Fitting an antibody Fv to an HTH cro/C1-type domain

This site on an HTH cro/C1-type domain-containing protein mixes positive and negative charges with polar groups across helices and loops. The chemical problem is to cover that surface while replacing the hydrogen bonds it would otherwise make with water. All structures and binding outcomes here are computed estimates, untested by experiment.

Target sequence: MAMKNSIRVQRAIKNITQAELASLVNVSRQTINTMESGKYIPSTVLSLKIAAIFGVSVEQVFELEEGD

Starting Fv: VH: QVQLVQSGAEVKKPGASVKVSCKASGYTFTRYSIEWVRQAPRQGLEWMGEINGKDGETRLNQKFKDRVTMTRDTSTSTVYMELSSLRSEDTAVYYCAREGVWGGFDYWGQGTLVTVSS VL: DIVMTQTPLSLSVTPGQPASISCRSSQSLLINEGTSNLYWYLHKPGQPPQLLIYEATNRFSGVPDRFSGSGSGTDFTLKISRVEAEDVGVYYCMQSYELPFTFGGGTKVEIK

Structure prediction before any mutation:
Amino acid sequence: MAMKNSIRVQRAIKNITQAELASLVNVSRQTINTMESGKYIPSTVLSLKIAAIFGVSVEQVFELEEGD
Amino acid sequence: QVQLVQSGAEVKKPGASVKVSCKASGYTFTRYSIEWVRQAPRQGLEWMGEINGKDGETRLNQKFKDRVTMTRDTSTSTVYMELSSLRSEDTAVYYCAREGVWGGFDYWGQGTLVTVSS
Amino acid sequence: DIVMTQTPLSLSVTPGQPASISCRSSQSLLINEGTSNLYWYLHKPGQPPQLLIYEATNRFSGVPDRFSGSGSGTDFTLKISRVEAEDVGVYYCMQSYELPFTFGGGTKVEIK
Repeated sequence: MAMKNSIRVQRAIKNITQAELASLVNVSRQTINTMESGKYIPSTVLSLKIAAIFGVSVEQVFELEEGD
Repeated sequence: QVQLVQSGAEVKKPGASVKVSCKASGYTFTRYSIEWVRQAPRQGLEWMGEINGKDGETRLNQKFKDRVTMTRDTSTSTVYMELSSLRSEDTAVYYCAREGVWGGFDYWGQGTLVTVSS
Repeated sequence: DIVMTQTPLSLSVTPGQPASISCRSSQSLLINEGTSNLYWYLHKPGQPPQLLIYEATNRFSGVPDRFSGSGSGTDFTLKISRVEAEDVGVYYCMQSYELPFTFGGGTKVEIK
């Protein structure tokens, strides 16, 4: 998988569904789903928006993997 | 308590349409999607589609794309599923269900029997 | 579409004995951090389906601890450590890895 992320864990901590997160950052639910599966790497802007929704730093949500 | 209450049973003729309602209570309606699943007699479960409670965005099973319309009314916390051009094989119990934070369909309506017969 | 295959089709169990139900997906359901988008439901007669297990291994709220889920990727198992009369019904696995969401064909559990 590309860049590791903890979107699913972070939104569960905030009790936020995929549908709600998608609405909050103005993307489709499928975009959230493919990020959680590791099939889609978000833009810098989207990554920052997601971290802001969770109230954490972007590095707490996204982590580089070997080969990135 | 999370509750999904569906409209009552319907009997329809082939070629007609049916519109099933699903009224949600006990949670913030706009924070969740509602899923529609049906079960024909002696058959398994079949996912039909979903609708986002906040913006009404839908994702439909391709099998039903030309015959299914899903809408919602945030003021009444109600979702509607309309199936058109009914056939006898559309006879089924139709369920609405909420998708939970961890995925999966955590709370289900009681089901609505739709019978399609000549 | 992802095909979900359940075995056995039916299961007749002596009360108090264990039961095991298998679900296999036609492609991996594995997502980031090693969890799988696999769910187990019980459909009792006269009731809507009820969620038992989410993300392959986690019991949903209120589900007795005699139910456990295991597996990852493509091969999943639901176990009931001691079957009780209230466990009768049809068990379904479901994937939510990609659209359309698809269910297994079901496993009917009966008491003998």

Numbering is sequential along each chain. Binder residues are marked VH or VL, and unmarked residues belong to the target. Each trial edits the template, meaning the best design so far.

1. Problem: VH Arg31 in CDR-H1 forms a salt bridge with Glu20 and hydrogen bonds with Asn15 and Thr17. Is the VH R31F variant a stronger binder? Solution: No, it is predicted to be weaker, and the template stays. The new ring cannot be placed reliably, but phenylalanine lacks the charge and side-chain donors that probably suit this polar patch.

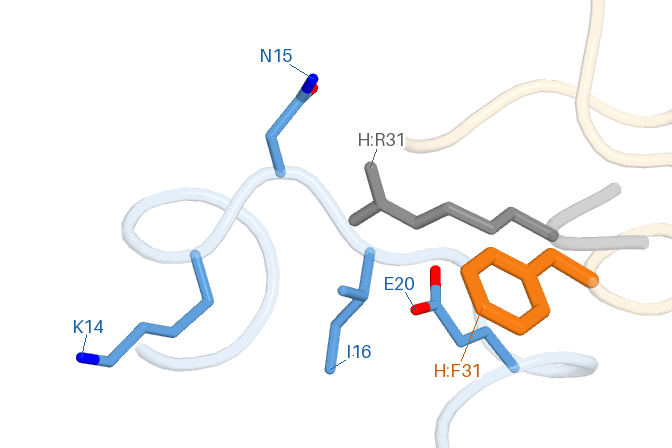
VH R31F near Asn15 and Glu20, with the old side chain gray, the new one orange and target residues blue. Each close-up shows one of several predicted models, with close polar atoms joined by dashes; the text goes by what most predictions agree on, which may be fewer bonds.

2. Problem: In CDR-H1, VH Ser33 grazes Ala19 and Arg29, and VH Glu35 pairs with Arg29. VL Ile31 in CDR-L1 rests against Arg8 and Ser37. Which binds more strongly, VH S33R + VH E35R + VL I31L or the template? Solution: The template, by a large predicted margin. The variant's pose is uncertain. Two new arginines near Arg29 suggest charge repulsion, although no edit is tested alone.

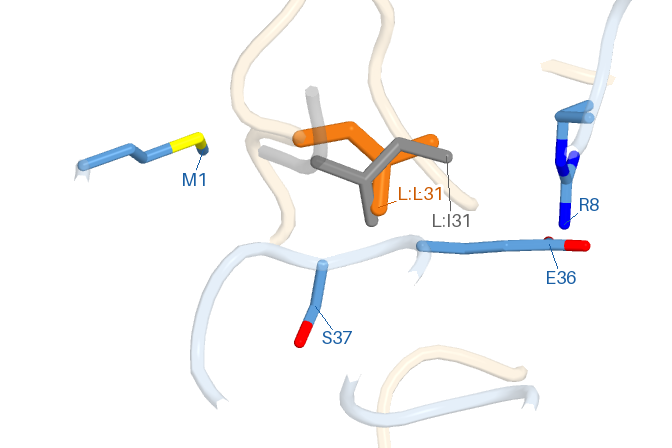
VL I31L, overlaid on the template's pose, near Arg8, Glu36 and Ser37.

3. Problem: VL Asn32 in CDR-L1 leans on Lys4 and hydrogen-bonds to the backbones of Asn5 and Glu36. Is VL N32S worth synthesizing for tighter binding? Solution: Yes, the predicted gain is large, and this becomes the template. Serine keeps both bonds and leaves Lys4, while VH Glu99 gains contacts with Thr17, Gln18 and Ala19. The Fv may settle differently as a whole, since the local contacts hardly explain the gain.

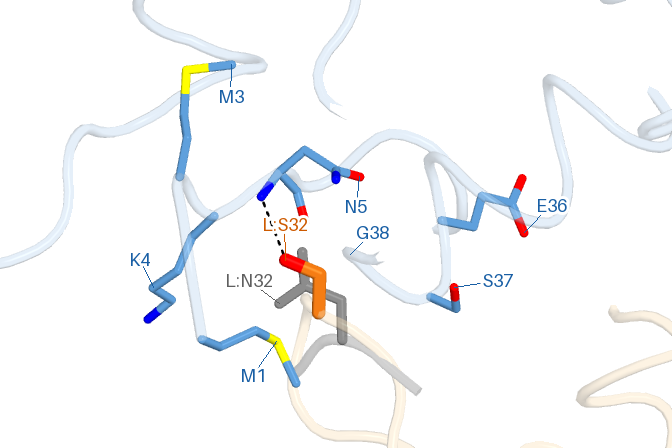
VL N32S beside Lys4, Asn5 and Glu36.

4. Problem: VH Asn52 in CDR-H2 lightly touches Ala19 and Ser23, VL Glu33 in CDR-L1 contacts Arg8 and the Val9 backbone, and VL Leu99 in CDR-L3 skims Gln30. Is VH N52F + VL E33D + VL L99E a gain, loss or wash? Solution: A predicted gain, and all three edits are carried forward. The phenylalanine lies against Ala19 and Glu20, the aspartate forms a salt bridge with Arg8, and the glutamate only skims Gln30. Added packing and charge pairing may both help, but their shares are unknown.

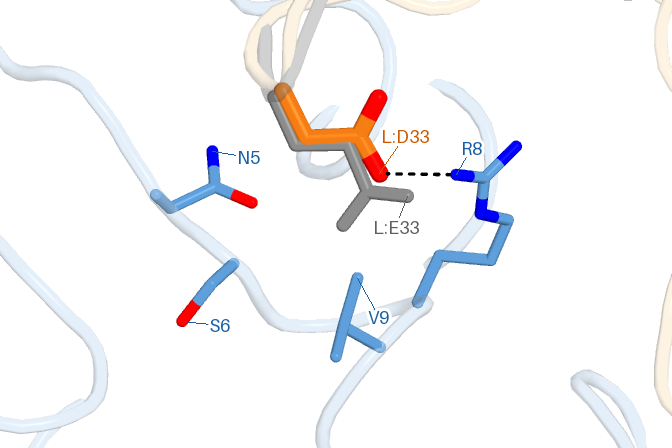
VL E33D beside Arg8 and Val9.

5. Problem: VH Ser33 sits at the edge of Ala19 and Arg29, VH Asp55 in CDR-H2 brushes Ser23, and VL Ser32 bonds to the Asn5 and Glu36 backbones. Is binding tighter, looser or the same with VH S33R + VH D55G + VL S32M? Solution: Far looser in the prediction, so the edits are dropped. No dependable pose emerges. VH S33R also appears in trial 2, which casts suspicion on a bulky cation near Arg29 without proving it responsible.

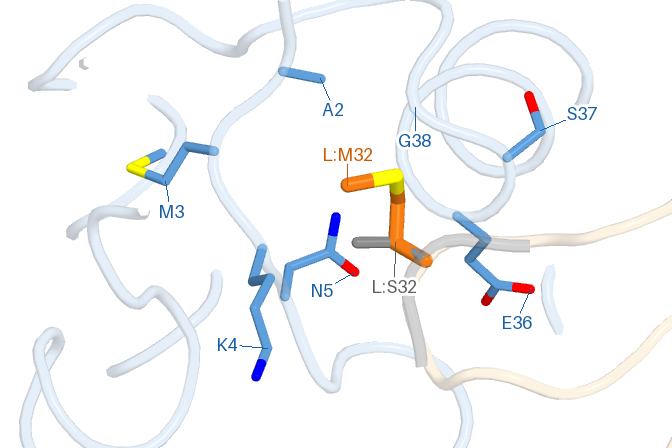
VL S32M near Lys4, Asn5 and Glu36.

6. Problem: VL Leu30 in CDR-L1 makes only glancing contact with Ser37. Can VL L30H be regarded as beneficial? Solution: No, it is predicted to be inconsequential and is not kept. Histidine is just as peripheral, which probably explains the tolerance. An added contact between VH Trp102 and Arg8 brings no evident benefit.

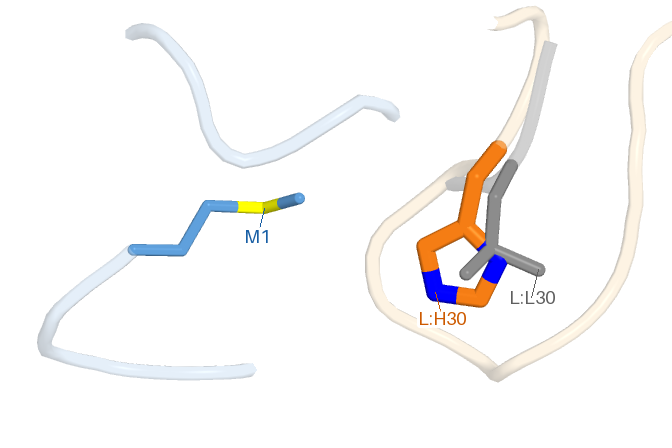
VL L30H with the target's Met1.

7. Problem: VH Tyr32 in CDR-H1 rests on Thr17, and VL Ser32 bonds to Asn5 and Glu36. VL Tyr97 in CDR-L3 covers Ser37 and Lys39 while its backbone bonds to Asn33. Is VH Y32F + VL S32Y + VL Y97R a stronger binder? Solution: No, it is modelled as far weaker, and the template stands. The phenylalanine keeps Thr17, the new tyrosine spreads over Ala2 to Lys4, Ser37 and Gly38, and the arginine approaches Lys39. Repulsion from that lysine or an awkward fit of the tyrosine could contribute.

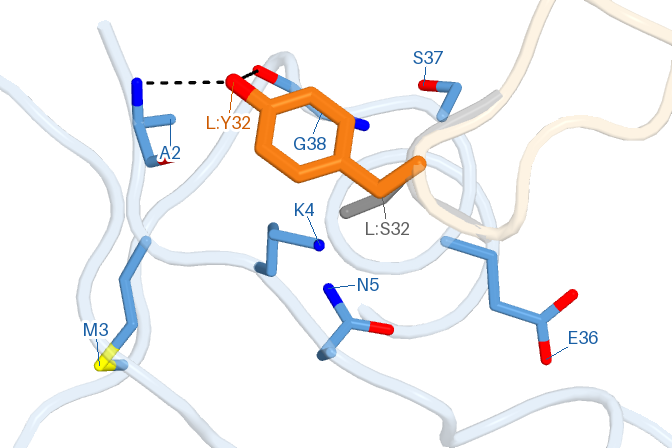
VL S32Y among Ala2, Met3, Lys4, Ser37 and Gly38.

8. Problem: VL Y97Q removes the ring lying against Ser37 and Lys39. Ranked against the template, which binds more strongly? Solution: Neither; they are predicted to be equivalent, so tyrosine stays. Glutamine loses the packing but keeps the backbone bond to Asn33, suggesting that the ring is dispensable. Nearby, Arg8 trades its salt bridge with VL Asp33 for a hydrogen bond with VL Asn37.

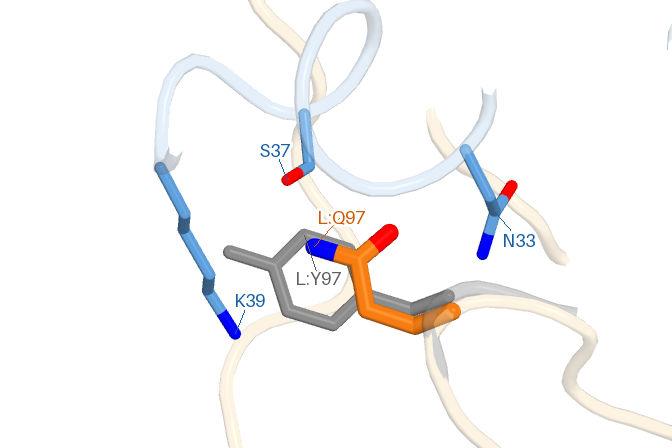
VL Y97Q near Asn33, Ser37 and Lys39.

9. Problem: VL Glu98 in CDR-L3 forms a salt bridge with Lys39. Is VL E98S worth making if the goal is tighter binding? Solution: Probably not; computed binding is unchanged, and so is the template. Serine gives up the bridge and merely brushes Asn33. The ion pair may be worth little more than the interactions with water that it replaces.

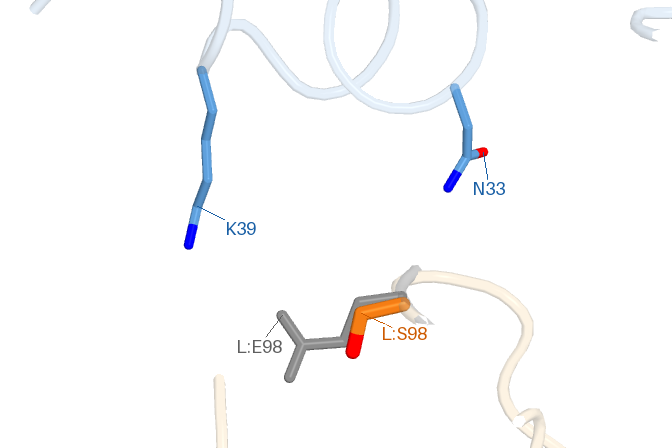
VL E98S near Asn33 and Lys39.

10. Problem: VL Asn37 in CDR-L1 scarcely reaches Asn33, VL Tyr97 contacts Asn33, Ser37 and Lys39, and VL Glu98 pairs with Lys39. Is VL N37Q + VL Y97N + VL E98I a gain, loss or wash? Solution: A predicted loss, so none is kept. The glutamine grazes Arg8, the new asparagine bonds to Ser37 without the backbone bond to Asn33, and the isoleucine finds no lasting partner. Losing that bond, or both Lys39 contacts at once, may cost more than the single edits of trials 8 and 9.

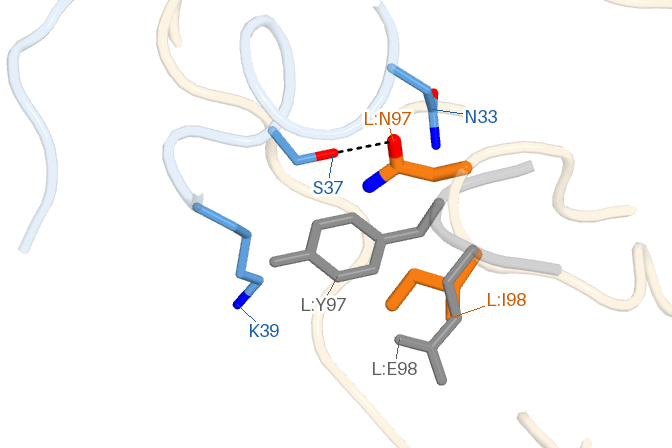
VL Y97N + VL E98I near Asn33, Ser37 and Lys39.

11. Problem: VL Ser32 bonds to Asn5 and Glu36, VL Glu55 in CDR-L2 forms a salt bridge with Arg8, and VL Ser96 in CDR-L3 just touches Asn33. What is the verdict on VL S32R + VL E55Y + VL S96L: tighter, looser or the same? Solution: The same, as modelled, and the template stays. The arginine loses Asn5 but bonds to Ala2 and pairs with Glu65. The tyrosine meets Arg8 without a bridge, and the leucine's backbone bonds to Asn33. Gains and losses may cancel.

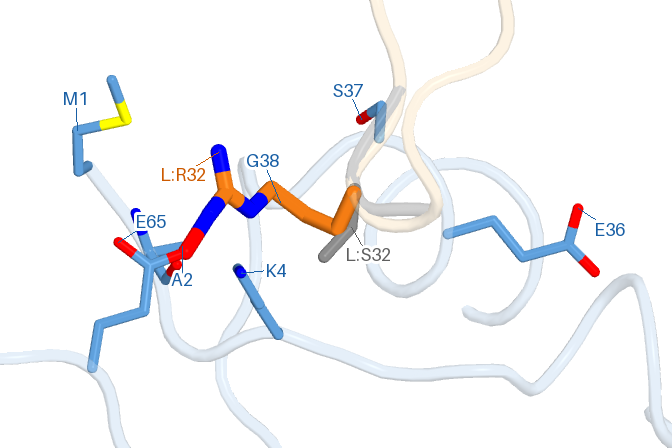
VL S32R near Ala2, Lys4, Glu36 and Glu65.

12. Problem: VH Gly100 in CDR-H3 has only marginal contact with Thr17. Is VH G100L beneficial for engaging the target? Solution: No, it is expected to make no difference and is left out. VH Glu99 gains contact with Thr17, but the leucine itself hardly reaches the target, so its hydrophobic surface probably goes unused.

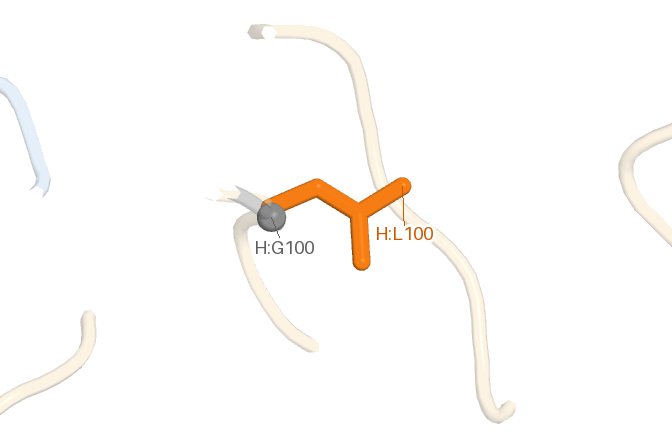
VH G100L, with no target residue close enough to draw.

13. Problem: VL Asn37 makes only faint contact with Asn33. Is the VL N37R variant a stronger binder? Solution: Yes, it is predicted to be stronger and becomes the template. Arginine hydrogen-bonds to Asn33 and forms a salt bridge with Glu36, while VL Ser32 gains a backbone bond with Ser37. Its long reach to these two helical residues apparently outweighs the nearby positive charge of Arg11.

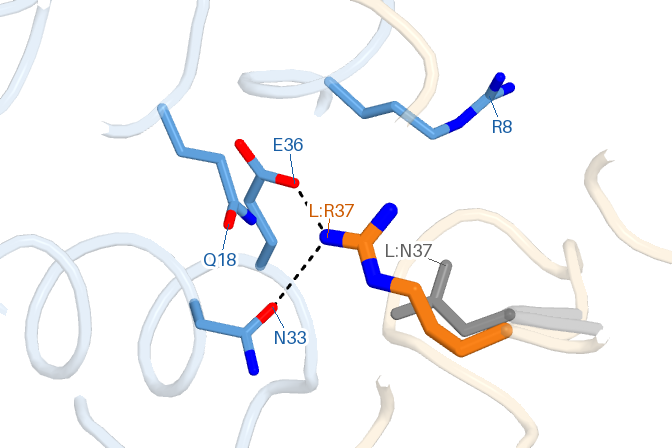
VL N37R near Arg8, Asn33 and Glu36.

14. Problem: VH Phe52 now covers Ala19, Glu20 and Ser23, and VL Ser32 bonds to the Asn5, Glu36 and Ser37 backbones. VL Glu99 pairs with Arg29 and leans on Gln30. Which binds more strongly, VH F52N + VL S32N + VL E99S or the template? Solution: The template, according to the prediction. VH Asn52 trades the packing for a bond to Ser23, and VL Ser99 disengages, though VH Glu35 picks up Arg29. VL Asn32 adds contacts, yet it fares worse than serine in trial 3. Any of the three edits could contribute.

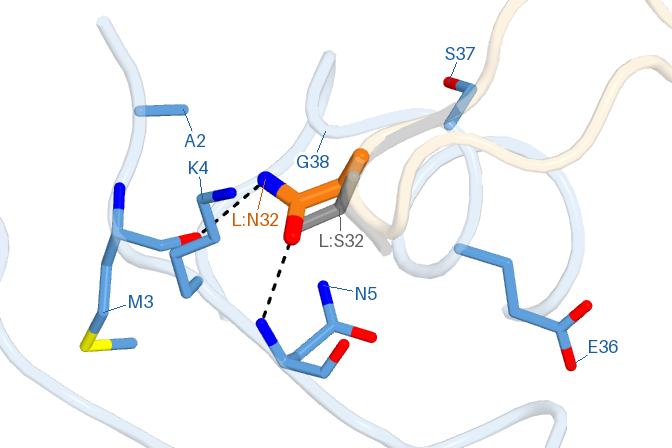
VL S32N near Met3, Lys4, Asn5 and Glu36.

15. Problem: VL Glu55 lies against Arg8 and balances its charge. Is VL E55W worth synthesizing for tighter binding? Solution: No, it is predicted to bind worse and is discarded. Tryptophan still touches Arg8 but cannot form the bridge, and hydrogen bonds to Asn33 and Ser37 disappear elsewhere. Lost charge and added bulk may both matter. Tyrosine is tolerated here in trial 11, but its companion edits might compensate.

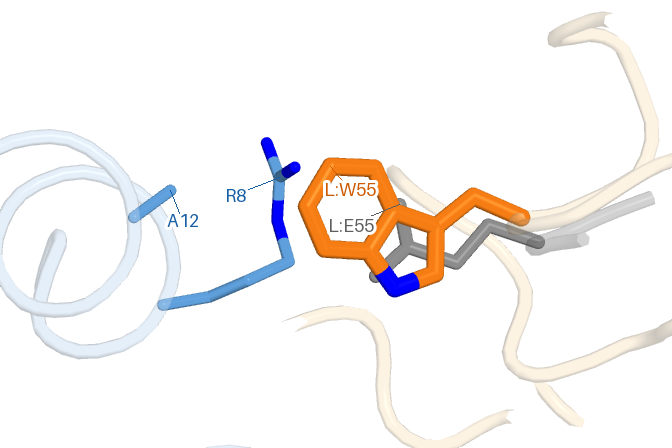
VL E55W beside Arg8 and Ala12.

16. Problem: VL Arg37 engages Asn33 and Glu36 while sitting close to Arg11. Is VL R37K a gain, loss or wash? Solution: A computed loss, so arginine stays. Lysine remains near Arg11 but loses both the hydrogen bond and the salt bridge. Positive charge alone seems insufficient without the reach and multiple donors of arginine's guanidinium group.

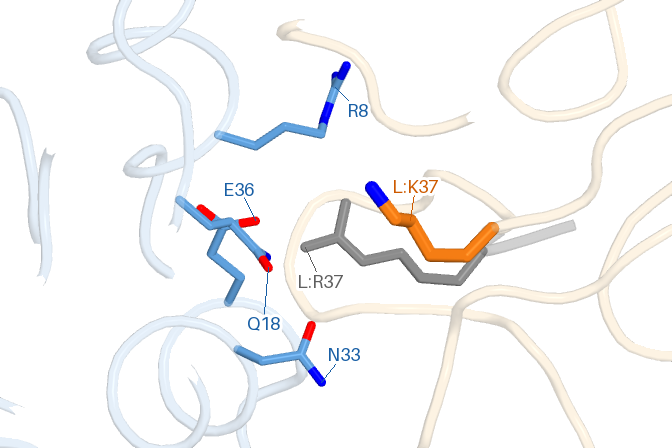
VL R37K near Arg8, Asn33 and Glu36.

The best design overall is the template from trial 13, predicted to bind far better than the start. It carries VH N52F + VL N32S + VL E33D + VL N37R + VL L99E.

Final Fv: VH: QVQLVQSGAEVKKPGASVKVSCKASGYTFTRYSIEWVRQAPRQGLEWMGEIFGKDGETRLNQKFKDRVTMTRDTSTSTVYMELSSLRSEDTAVYYCAREGVWGGFDYWGQGTLVTVSS VL: DIVMTQTPLSLSVTPGQPASISCRSSQSLLISDGTSRLYWYLHKPGQPPQLLIYEATNRFSGVPDRFSGSGSGTDFTLKISRVEAEDVGVYYCMQSYEEPFTFGGGTKVEIK

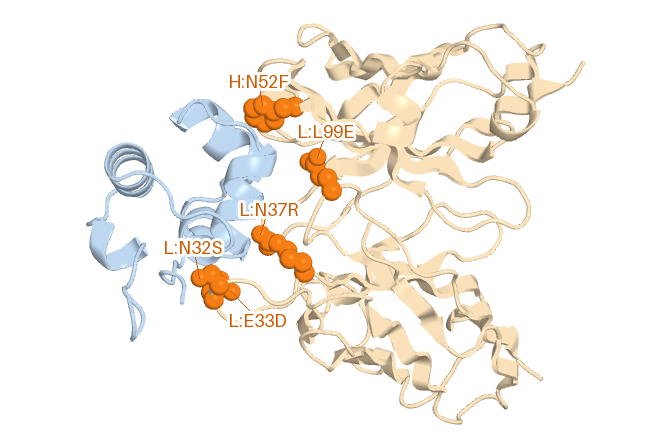
The final complex, with the target pale blue, the binder pale orange and side chains that differ from the start as orange spheres.

The predictions most clearly favor two residues in CDR-L1: serine at VL 32, bonding to the target's backbone, and arginine at VL 37, reaching Asn33 and Glu36. Single edits also support keeping VH Arg31 opposite Glu20 and VL Glu55 opposite Arg8. An aromatic ring at VH 52 and acids at VL 33 and VL 99, facing Arg8 and Arg29 respectively, are favored as a group. VH Val101 and VH Trp102 supply packing around Ala12, although no trial varies them.

The predictions disfavor aromatic replacements at VH 31, tryptophan at VL 55, lysine at VL 37 and, on evidence from combined edits, new arginines near Arg29. The single edits at VL 30, VL 97, VL 98 and VH 100 change little. Overall, the modelled target favors side chains that match its charges and have the shape to reach them, and extra contacts alone are no guarantee of a gain.